The target was a diguanylate cyclase from Telmatospirillum siberiense.

Target sequence, possibly a single domain: MKINEDGVAILFIDLDNFKQVNDTHGPEKRDEILRSVGKILRSILRDKDVAGRMGGDEFVICVSARREVIQKTAMSIAQRIITGTNGVGYGIGCSIGIALITSPQDTIASTIKCADAAMYEAKKLGKNRFILFGTSN

Starting minibinder sequence: MKYEFIIKSEKQRERAKEVLEKFKKLYKEYGEEAKEIAFEIAKKSSSLDALLMIALIIKVMAGEFPKISKN

Modelled complex:
Amino acid sequence: MKINEDGVAILFIDLDNFKQVNDTHGPEKRDEILRSVGKILRSILRDKDVAGRMGGDEFVICVSARREVIQKTAMSIAQRIITGTNGVGYGIGCSIGIALITSPQDTIASTIKCADAAMYEAKKLGKNRFILFGTSN
Amino acid sequence: MKYEFIIKSEKQRERAKEVLEKFKKLYKEYGEEAKEIAFEIAKKSSSLDALLMIALIIKVMAGEFPKISKN
């Protein structure tokens, strides 16, 4: 499967209310929540998918699928992650930004910035949701 | 490690190490252009390499990658 003939999606994930948990329940509970989120990601992602933790409460997911279905695939994964993090407790949810690479004209740097912008918009609209970059309100 | 992949297989772990080393060499040689160059090379190798490279580039753009290229 070649990346040039398939679509790629980048999902930026920021945990909602994570600072509040650390302030209220301390670093041991904070770390427990991070482990729970990692377990959720491992349960949702395929072996060929890539996930990483960028820092405190931020994660990144990279997935590929045929161009015809990459958008639906990414949105389905995002919703499953939101549902999973809602089950963690302590007011934890997540805000997710999705950006797609579907053509040779898409640079990796610009796509990463688009995913970040979409994540910020998810936070602005009330958190606990995903935004696909390029969608109108 | 500063950047944590959520490893699902030994194949993924081995490829992540190789992708990281390749990127470090490219960054030392090309600086900021290394991101697009490395992604193009990874795409020609495999889908897994391409996705791993994207994750690494994201970390670098966030300023969390150790600066090997600072000489």
């Amino acid at each position: 499967m070649k990346i040039n003939e398939d679509g790629v999606a980048i999902l930026f994930i920021d945990l909602d209310n994570f600072k509040q948990v650390n302030d209220t329940h301390g670093p041991e509970k904070r770390d427990e929540i991070l482990r729970s989120v990692g377990k959720i990601l491992r349960s949702i992602l395929r072996d060929k998918d890539v996930a990483g933790r960028m820092g405190g409460d931020e994660f990144v997911i990279c997935v590929s699928a045929r161009r015809e279905v990459i958008q639906k695939t990414a949105m389905s994964i995002a919703q499953r992650i939101i549902t999973g993090t809602n089950g963690v407790g302590y007011g934890i949810g997540c805000s997710i930004g999705i950006a797609l690479i579907t053509s040779p004209q898409d640079t990796i740097a610009s796509t990463i910035k688009c995913a970040d912008a979409a994540m910020y918009e998810a936070k602005k609209l009330g958190k606990n949701r995903f935004i696909l970059f390029g969608t109108s309100n | 490690m500063k950047y944590e992949f959520i490893i699902k297989s030994e194949k993924q772990r081995e490829r992540a190490k190789e992708v990281l080393e390749k990127f470090k060499k490219l960054y030392k040689e090309y600086g900021e252009e290394a991101k697009e160059i490395a992604f193009e090379i990874a795409k020609k190798s495999s889908s897994l390499d391409a996705l791993l490279m994207i994750a690494l580039i994201i970390k670098v753009m966030a300023g969390e990658f150790p600066k090997i290229s600072k000489n």

All structures and binding effects here were predicted rather than measured, and they may be mistaken.

The first variant combined Lys35Thr, Leu48Tyr and Leu52Ile in the binder. Lys35 had grazed the target's Ile108, Leu48 had grazed its Lys48 and Val50, and Leu52 had rested on Val50. The set was predicted to be harmless but no improvement, so the starting design remained the template for further mutations. Tyr48 made fuller contact with both partners and Ile52 kept Val50, but a few contacts elsewhere disappeared, perhaps offsetting the gain.

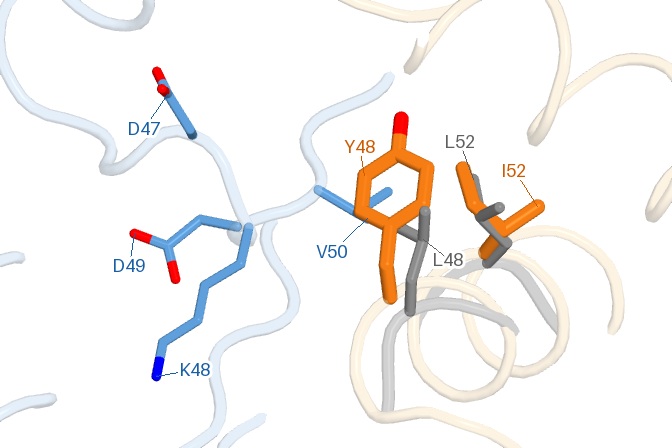
Leu48Tyr and Leu52Ile near target Lys48 and Val50, with old side chains gray, new ones orange and target residues blue. These views use one predicted model apiece and draw its polar contacts as dashes; the text follows the consensus of the predictions, so the two can differ.

Ile6Lys replaced a binder loop residue that lay against the target's Leu41, Arg42 and Ala51 and shared a backbone hydrogen bond with Ala51. The calculation was indifferent, and the template stood. Lysine lost the side-chain packing but kept the backbone bond, while neighboring Phe5 gained target contacts that may have compensated.

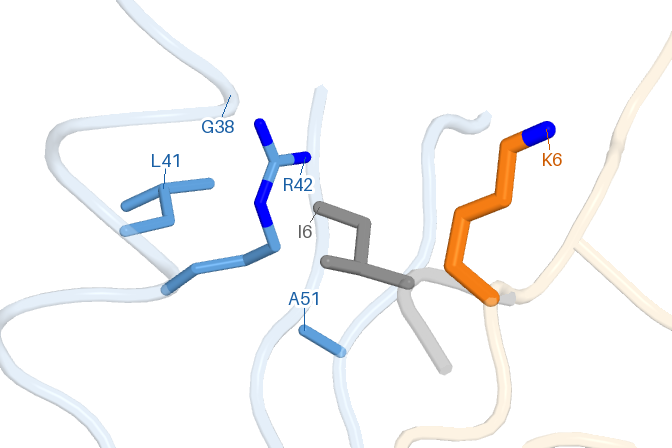
Ile6Lys near target Leu41, Arg42 and Ala51.

Ser46Pro altered the loop before the binder's third helix, where serine had no consistent target contact. It was predicted to be helpful and became part of the template. Proline only brushed the target's Met1, but the binder's Ser45 gained a backbone hydrogen bond to that residue, and its Phe39 reached target Ile101. Proline restricts the backbone, so it may have held the loop in a shape suited to the target.

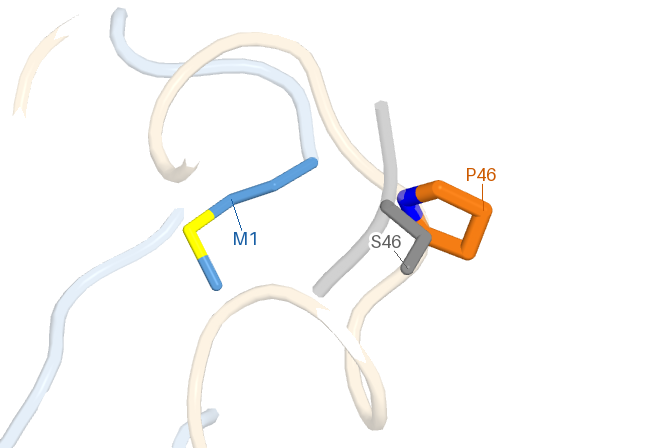
Ser46Pro near target Met1.

In the binder's first helix, Gln12Ile removed a side chain that hydrogen-bonded to the backbone of target Asp47 and Asp49. The calculation disfavored it, and it was dropped. Isoleucine touched Asp47 but could not donate those bonds, and the binder's Lys8 lost its salt bridge to Asp47. This polar target loop appeared to need a hydrogen-bonding partner.

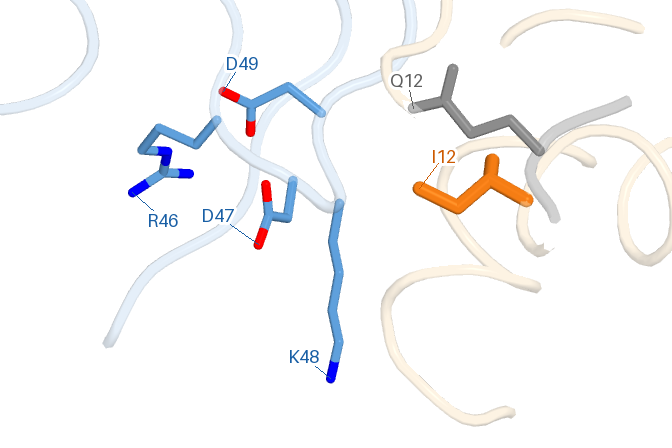
Gln12Ile beside the target loop from Arg46 to Asp49.

Phe39Ile, Ser45Thr and Lys59Arg were tried together. The binder's Phe39 had covered target Ile101, Thr107 and Ile108, Ser45 had bonded backbone to backbone with Met1, and Lys59 had bonded to the backbone of Arg53. The combination was predicted to be very harmful and was discarded. The smaller Ile39 retained only Ile108, Thr45 lost steady contact, and Arg59 merely skimmed Arg53 and Met54. All three positions gave something up, so none could be blamed alone.

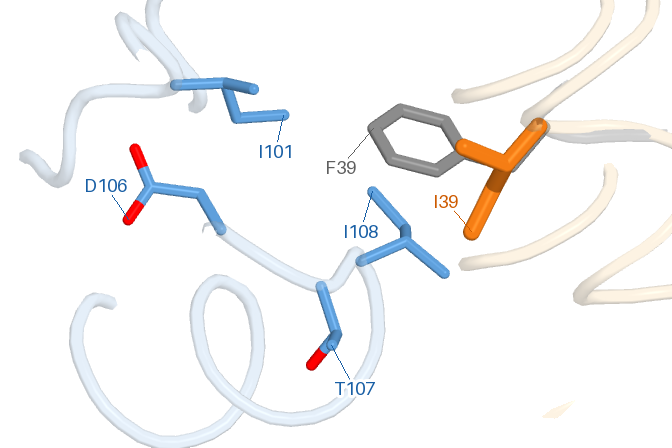
Phe39Ile near target Ile101, Thr107 and Ile108.

Leu52Ser shortened a side chain in the binder's third helix that leaned on target Val50. The calculation strongly disfavored this variant, leaving the template unchanged. Serine hardly reached Val50, and the binder's Ile6 lost contact with target Leu41. A small polar group probably left the valine poorly covered and may also have loosened the binder's own packing.

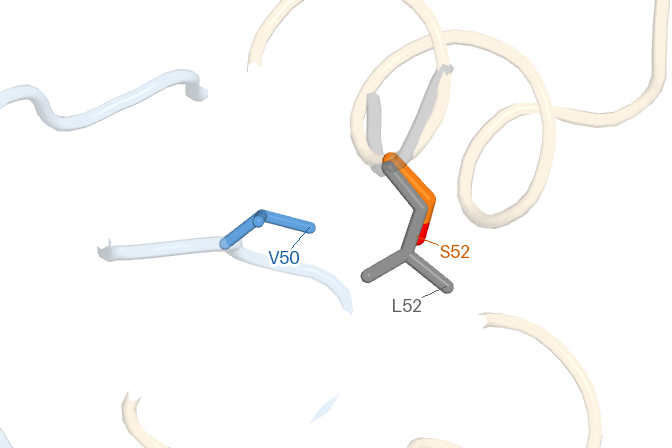
Leu52Ser beside target Val50.

Another variant paired Glu4Asn with Leu52Glu. Glu4, in the binder's strand, had shared a backbone hydrogen bond with target Arg53, while Leu52 lay on Val50. The pair was predicted to be severely harmful and was rejected. The binder shifted on the target, Asn4 lost the backbone bond, and Ile6 came away from target Leu41, Arg42 and Ala51. Glu52 still met Val50, but a charge against that nonpolar surface was plausibly costly, though its effect was not isolated.

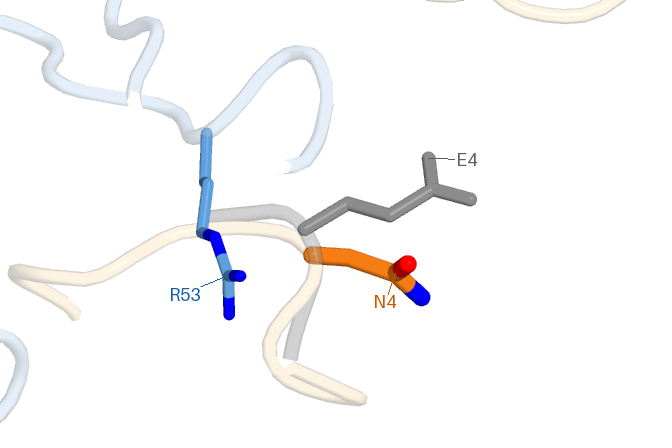
Glu4Asn beside target Arg53.

Lys8Asp came with Ala55Leu. The binder's Lys8 had bonded to the backbone of target Arg42 and Leu45 and formed a salt bridge with Asp47, whereas Ala55 scarcely reached Val50 and Cys62. The calculation favored the pair, and both entered the template. Asp8 made no lasting contact, but Leu55 extended from the third helix to the target's Val50, Gly52 and Val60. Better filling of this hydrophobic surface may have outweighed the lost polar bonds, although neither mutation was tested alone.

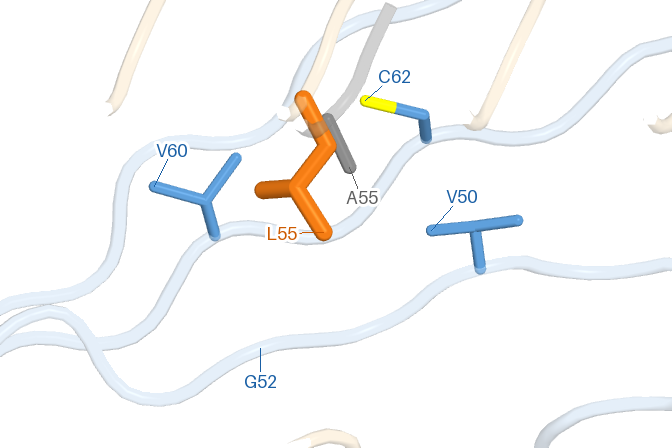
Ala55Leu near target Val50, Gly52, Val60 and Cys62.

Met61Gln changed a residue late in the binder's third helix that nestled against target Ile108 and Ile112. It was predicted to be highly harmful and was not kept. No reliable binding arrangement emerged, so the new contacts could not be read. Glutamine is close to methionine in length, which suggested that its polar amide was the problem beside two isoleucines.

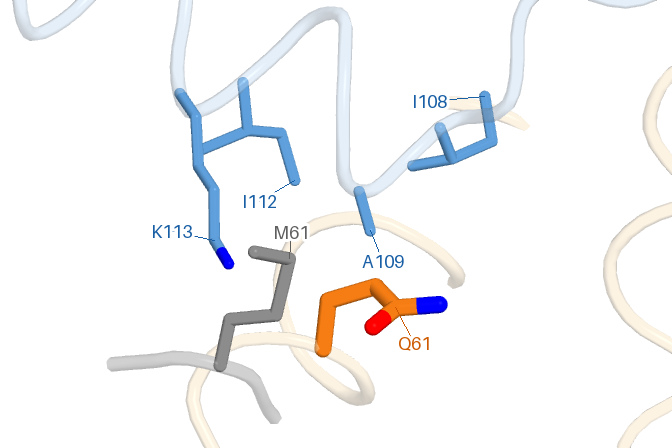
Met61Gln near target Ile108, Ala109, Ile112 and Lys113.

Leu51Tyr enlarged a binder side chain surrounded by the target's Val8, Val50, Cys62, Val63 and Ser64. This variant was disfavored by the calculation and set aside. Tyrosine added a hydrogen bond to Ser64 but lost Val8 and Val63. Its flat ring apparently fitted the site less well than branched leucine, and the extra bond did not make up the difference.

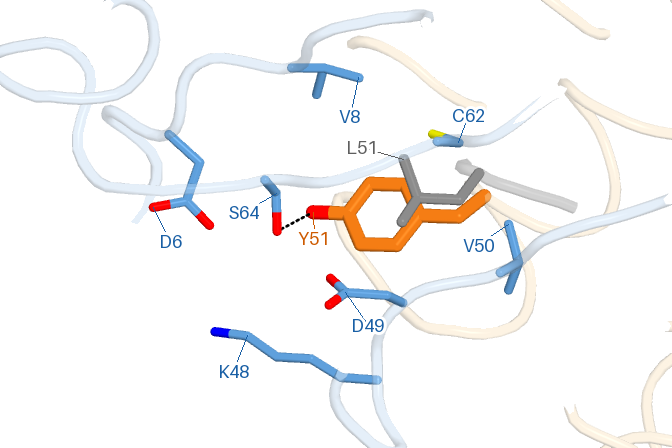
Leu51Tyr among target Val8, Val50, Cys62 and Ser64.

Leu55Phe placed a ring where the binder's leucine met target Val50, Gly52 and Val60. The swap was predicted to be harmless, with no clear benefit, and the template kept leucine. Phenylalanine touched the same three residues, suggesting that this site had room for either large hydrophobic side chain.

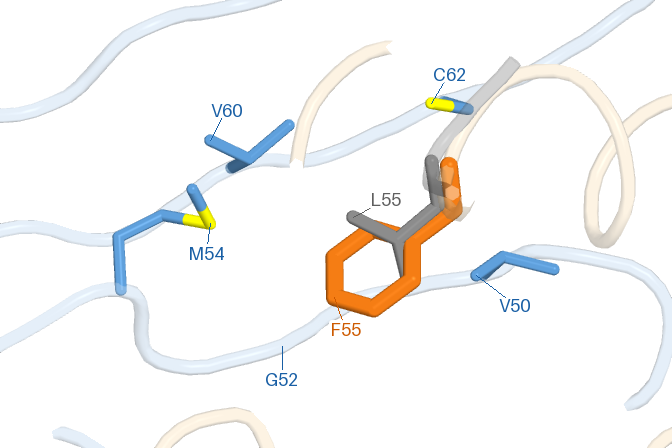
Leu55Phe near target Val50, Gly52 and Val60.

Asp8Lys, Glu40Gln and Lys59Phe formed the next variant. In the binder, Asp8 had no steady partner, Glu40 lay at the fringe of target Pro104 and Asp106, and Lys59 rested on Met54. Together they were predicted to be helpful, and all three joined the template. The restored Lys8 again bonded to the backbone of target Arg42 and Leu45, Gln40 bonded to the backbone of Asp106, and Phe59 covered Gly52 and Met54. Removing two negative charges near target aspartates and adding nonpolar contact could each have contributed.

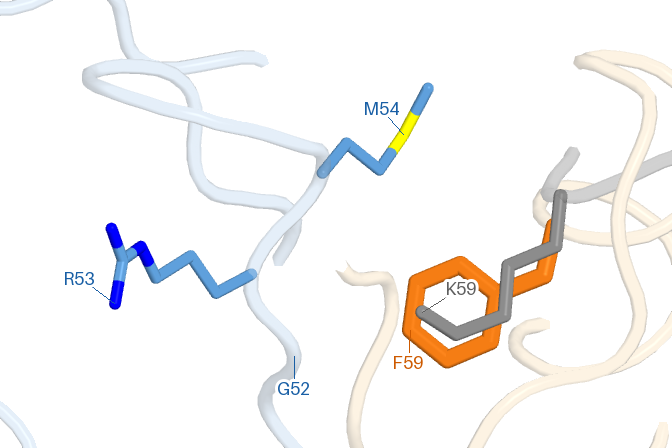
Lys59Phe near target Gly52, Arg53 and Met54.

Ile57Glu put an acid into the binder's third helix, where isoleucine touched target Ile108. The calculation disfavored the mutation, and isoleucine stayed. Glutamate kept the contact, so the likely cost was chemical: a carboxylate beside a hydrophobic side chain loses some access to water without gaining a partner.

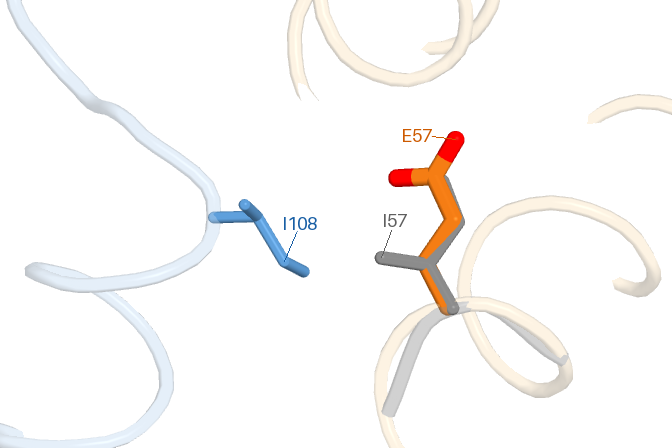
Ile57Glu beside target Ile108.

Phe5Arg changed a residue of the binder's strand that only lightly contacted target Ala51 and Gly52. It was predicted to be harmless without being helpful, and was not adopted. Arg5 bonded to the backbone of target Arg53 and Met54, and the binder's Ile7 gained a backbone bond with Ala51, while Glu4 lost its own with Arg53. The strand seemed to have traded one pairing for a comparable one.

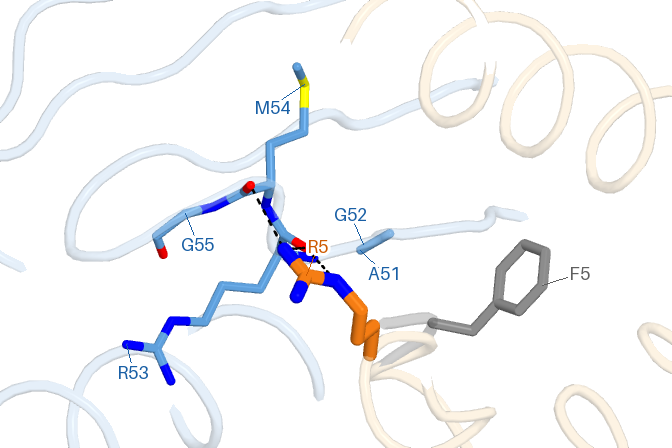
Phe5Arg along the target stretch from Ala51 to Gly55.

Tyr3Trp, Leu48Phe and Leu55Ile were introduced at once. The binder's Tyr3 had lain on target Met54, Leu48 had skimmed Asp47, Lys48 and Val50, and Leu55 had contacted Val50, Ala51, Val60 and Cys62. The trio was predicted to be harmful and was abandoned. Trp3 kept Met54, Phe48 pressed on Lys48 and Val50, and Ile55 exchanged Ala51 for Ile61. The binder's Lys8 both lost and gained contacts, and nothing clearly explained the decline.

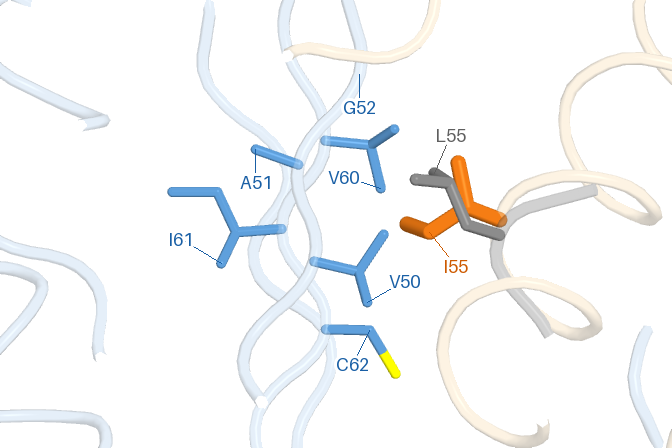
Leu55Ile near target Val50, Ala51, Val60, Ile61 and Cys62.

A further variant carried Ile7Trp, Lys43Glu and Leu52Tyr. The binder's Ile7 had bonded through its backbone to target Arg42, and Leu52 had sat on Val50. Lys43 had touched Ile101 and Pro104 and bonded to the backbone of Ser103, Pro104 and Asp106. The calculation disfavored the set, so the template held. Trp7 lost the bond, Tyr52 kept Val50, and Glu43 contacted only target Ile3. Glutamate cannot donate hydrogen bonds to backbone carbonyls as lysine does, making it a plausible but unproven cause.

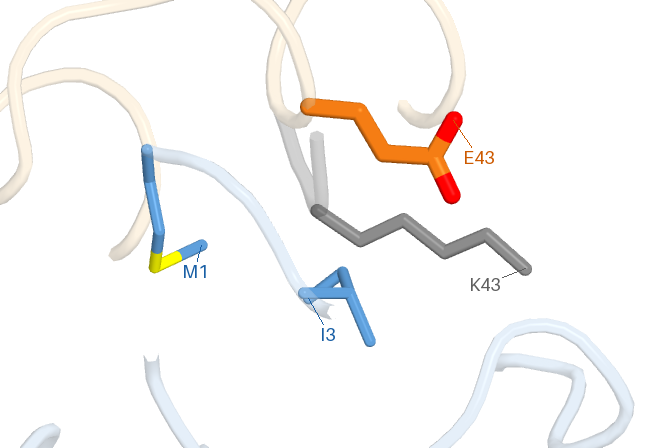
Lys43Glu near target Met1 and Ile3, with the old binder laid onto the new pose.

Ile6Glu, Ile7Asp and Ile54Tyr altered two parts of the binder. Ile6 had touched the target's Arg42, Ala51, Gly52 and Phe59, with a backbone bond to Ala51. Ile7 had bonded to Arg42, and Ile54 had met Cys62. This variant was predicted to be very harmful and was discarded. It could not be placed on the target with confidence. Two adjacent acids may have upset the loop, or tyrosine may have crowded the surface at Cys62.

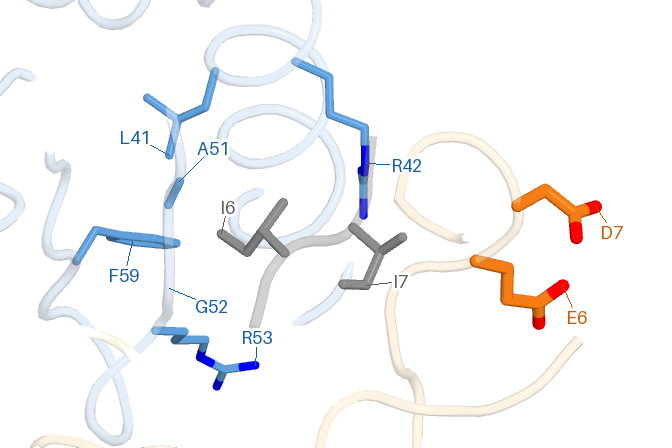
Ile6Glu and Ile7Asp near target Arg42, Ala51 and Gly52, with the variant laid onto the earlier design's pose.

Tyr30His changed a residue in the binder's first helix that had no regular target contact. The calculation registered essentially no difference, and tyrosine was retained. Histidine also stayed clear of the target, as expected for a position outside the interface.

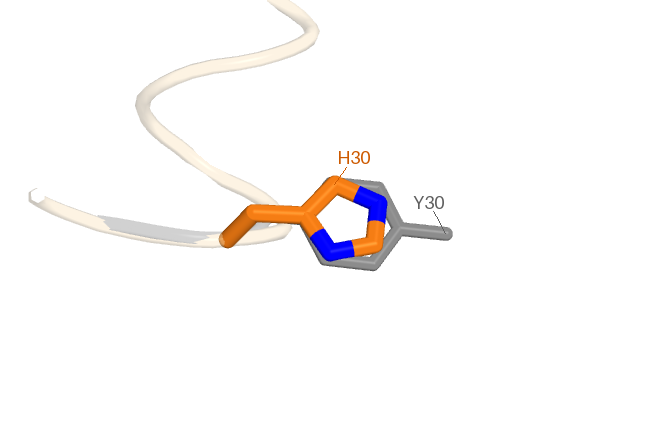
Tyr30His, with no target residue close enough to be drawn.

The best design overall carried Glu40Gln, Ser46Pro, Ala55Leu and Lys59Phe. The calculation strongly favored it over the starting design and modelled its interface with confidence.

Final sequence: MKYEFIIKSEKQRERAKEVLEKFKKLYKEYGEEAKEIAFQIAKKSPSLDALLMILLIIFVMAGEFPKISKN

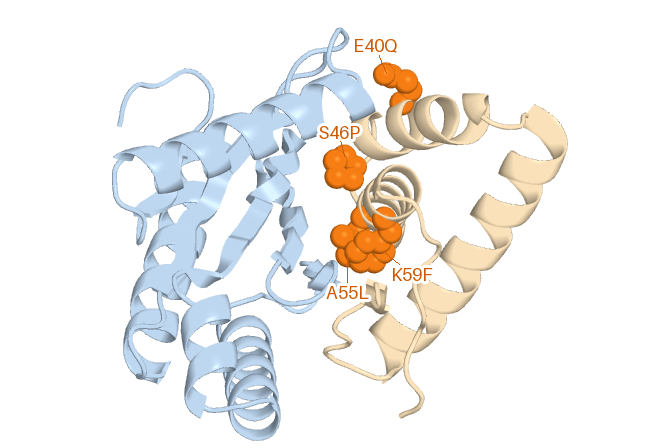
The final complex, with the target pale blue, the binder pale orange and side chains that differ from the start as orange spheres.

The predictions favored a binder that laid a hydrophobic helix across the target's strands, around Val50, Val60 and Cys62, and reached its helical Ile108 and Ile112. In the binder, this meant leucine at 51, leucine or possibly isoleucine at 52, leucine or phenylalanine at 55, and nonpolar side chains such as Ile57 and Met61. Ile54, Ile58 and Phe59 completed that face, with Phe39 alongside, though none was tested alone.

Around this core, the favored designs offered hydrogen bonds to the target's backbone. The binder's Lys8 and Gln12 served the stretch from Arg42 to Asp49, and its Gln40 and Lys43 served the loop from Ser103 to Asp106. Proline suited binder position 46. Near target Ala51 and Arg53, backbone pairing seemed to matter more than side-chain identity, since binder positions 5 and 6 each accepted a basic residue. The predictions argued against polar or charged side chains at binder positions 52, 57 and 61, tyrosine at 51, and the loss of hydrogen bonding at 12.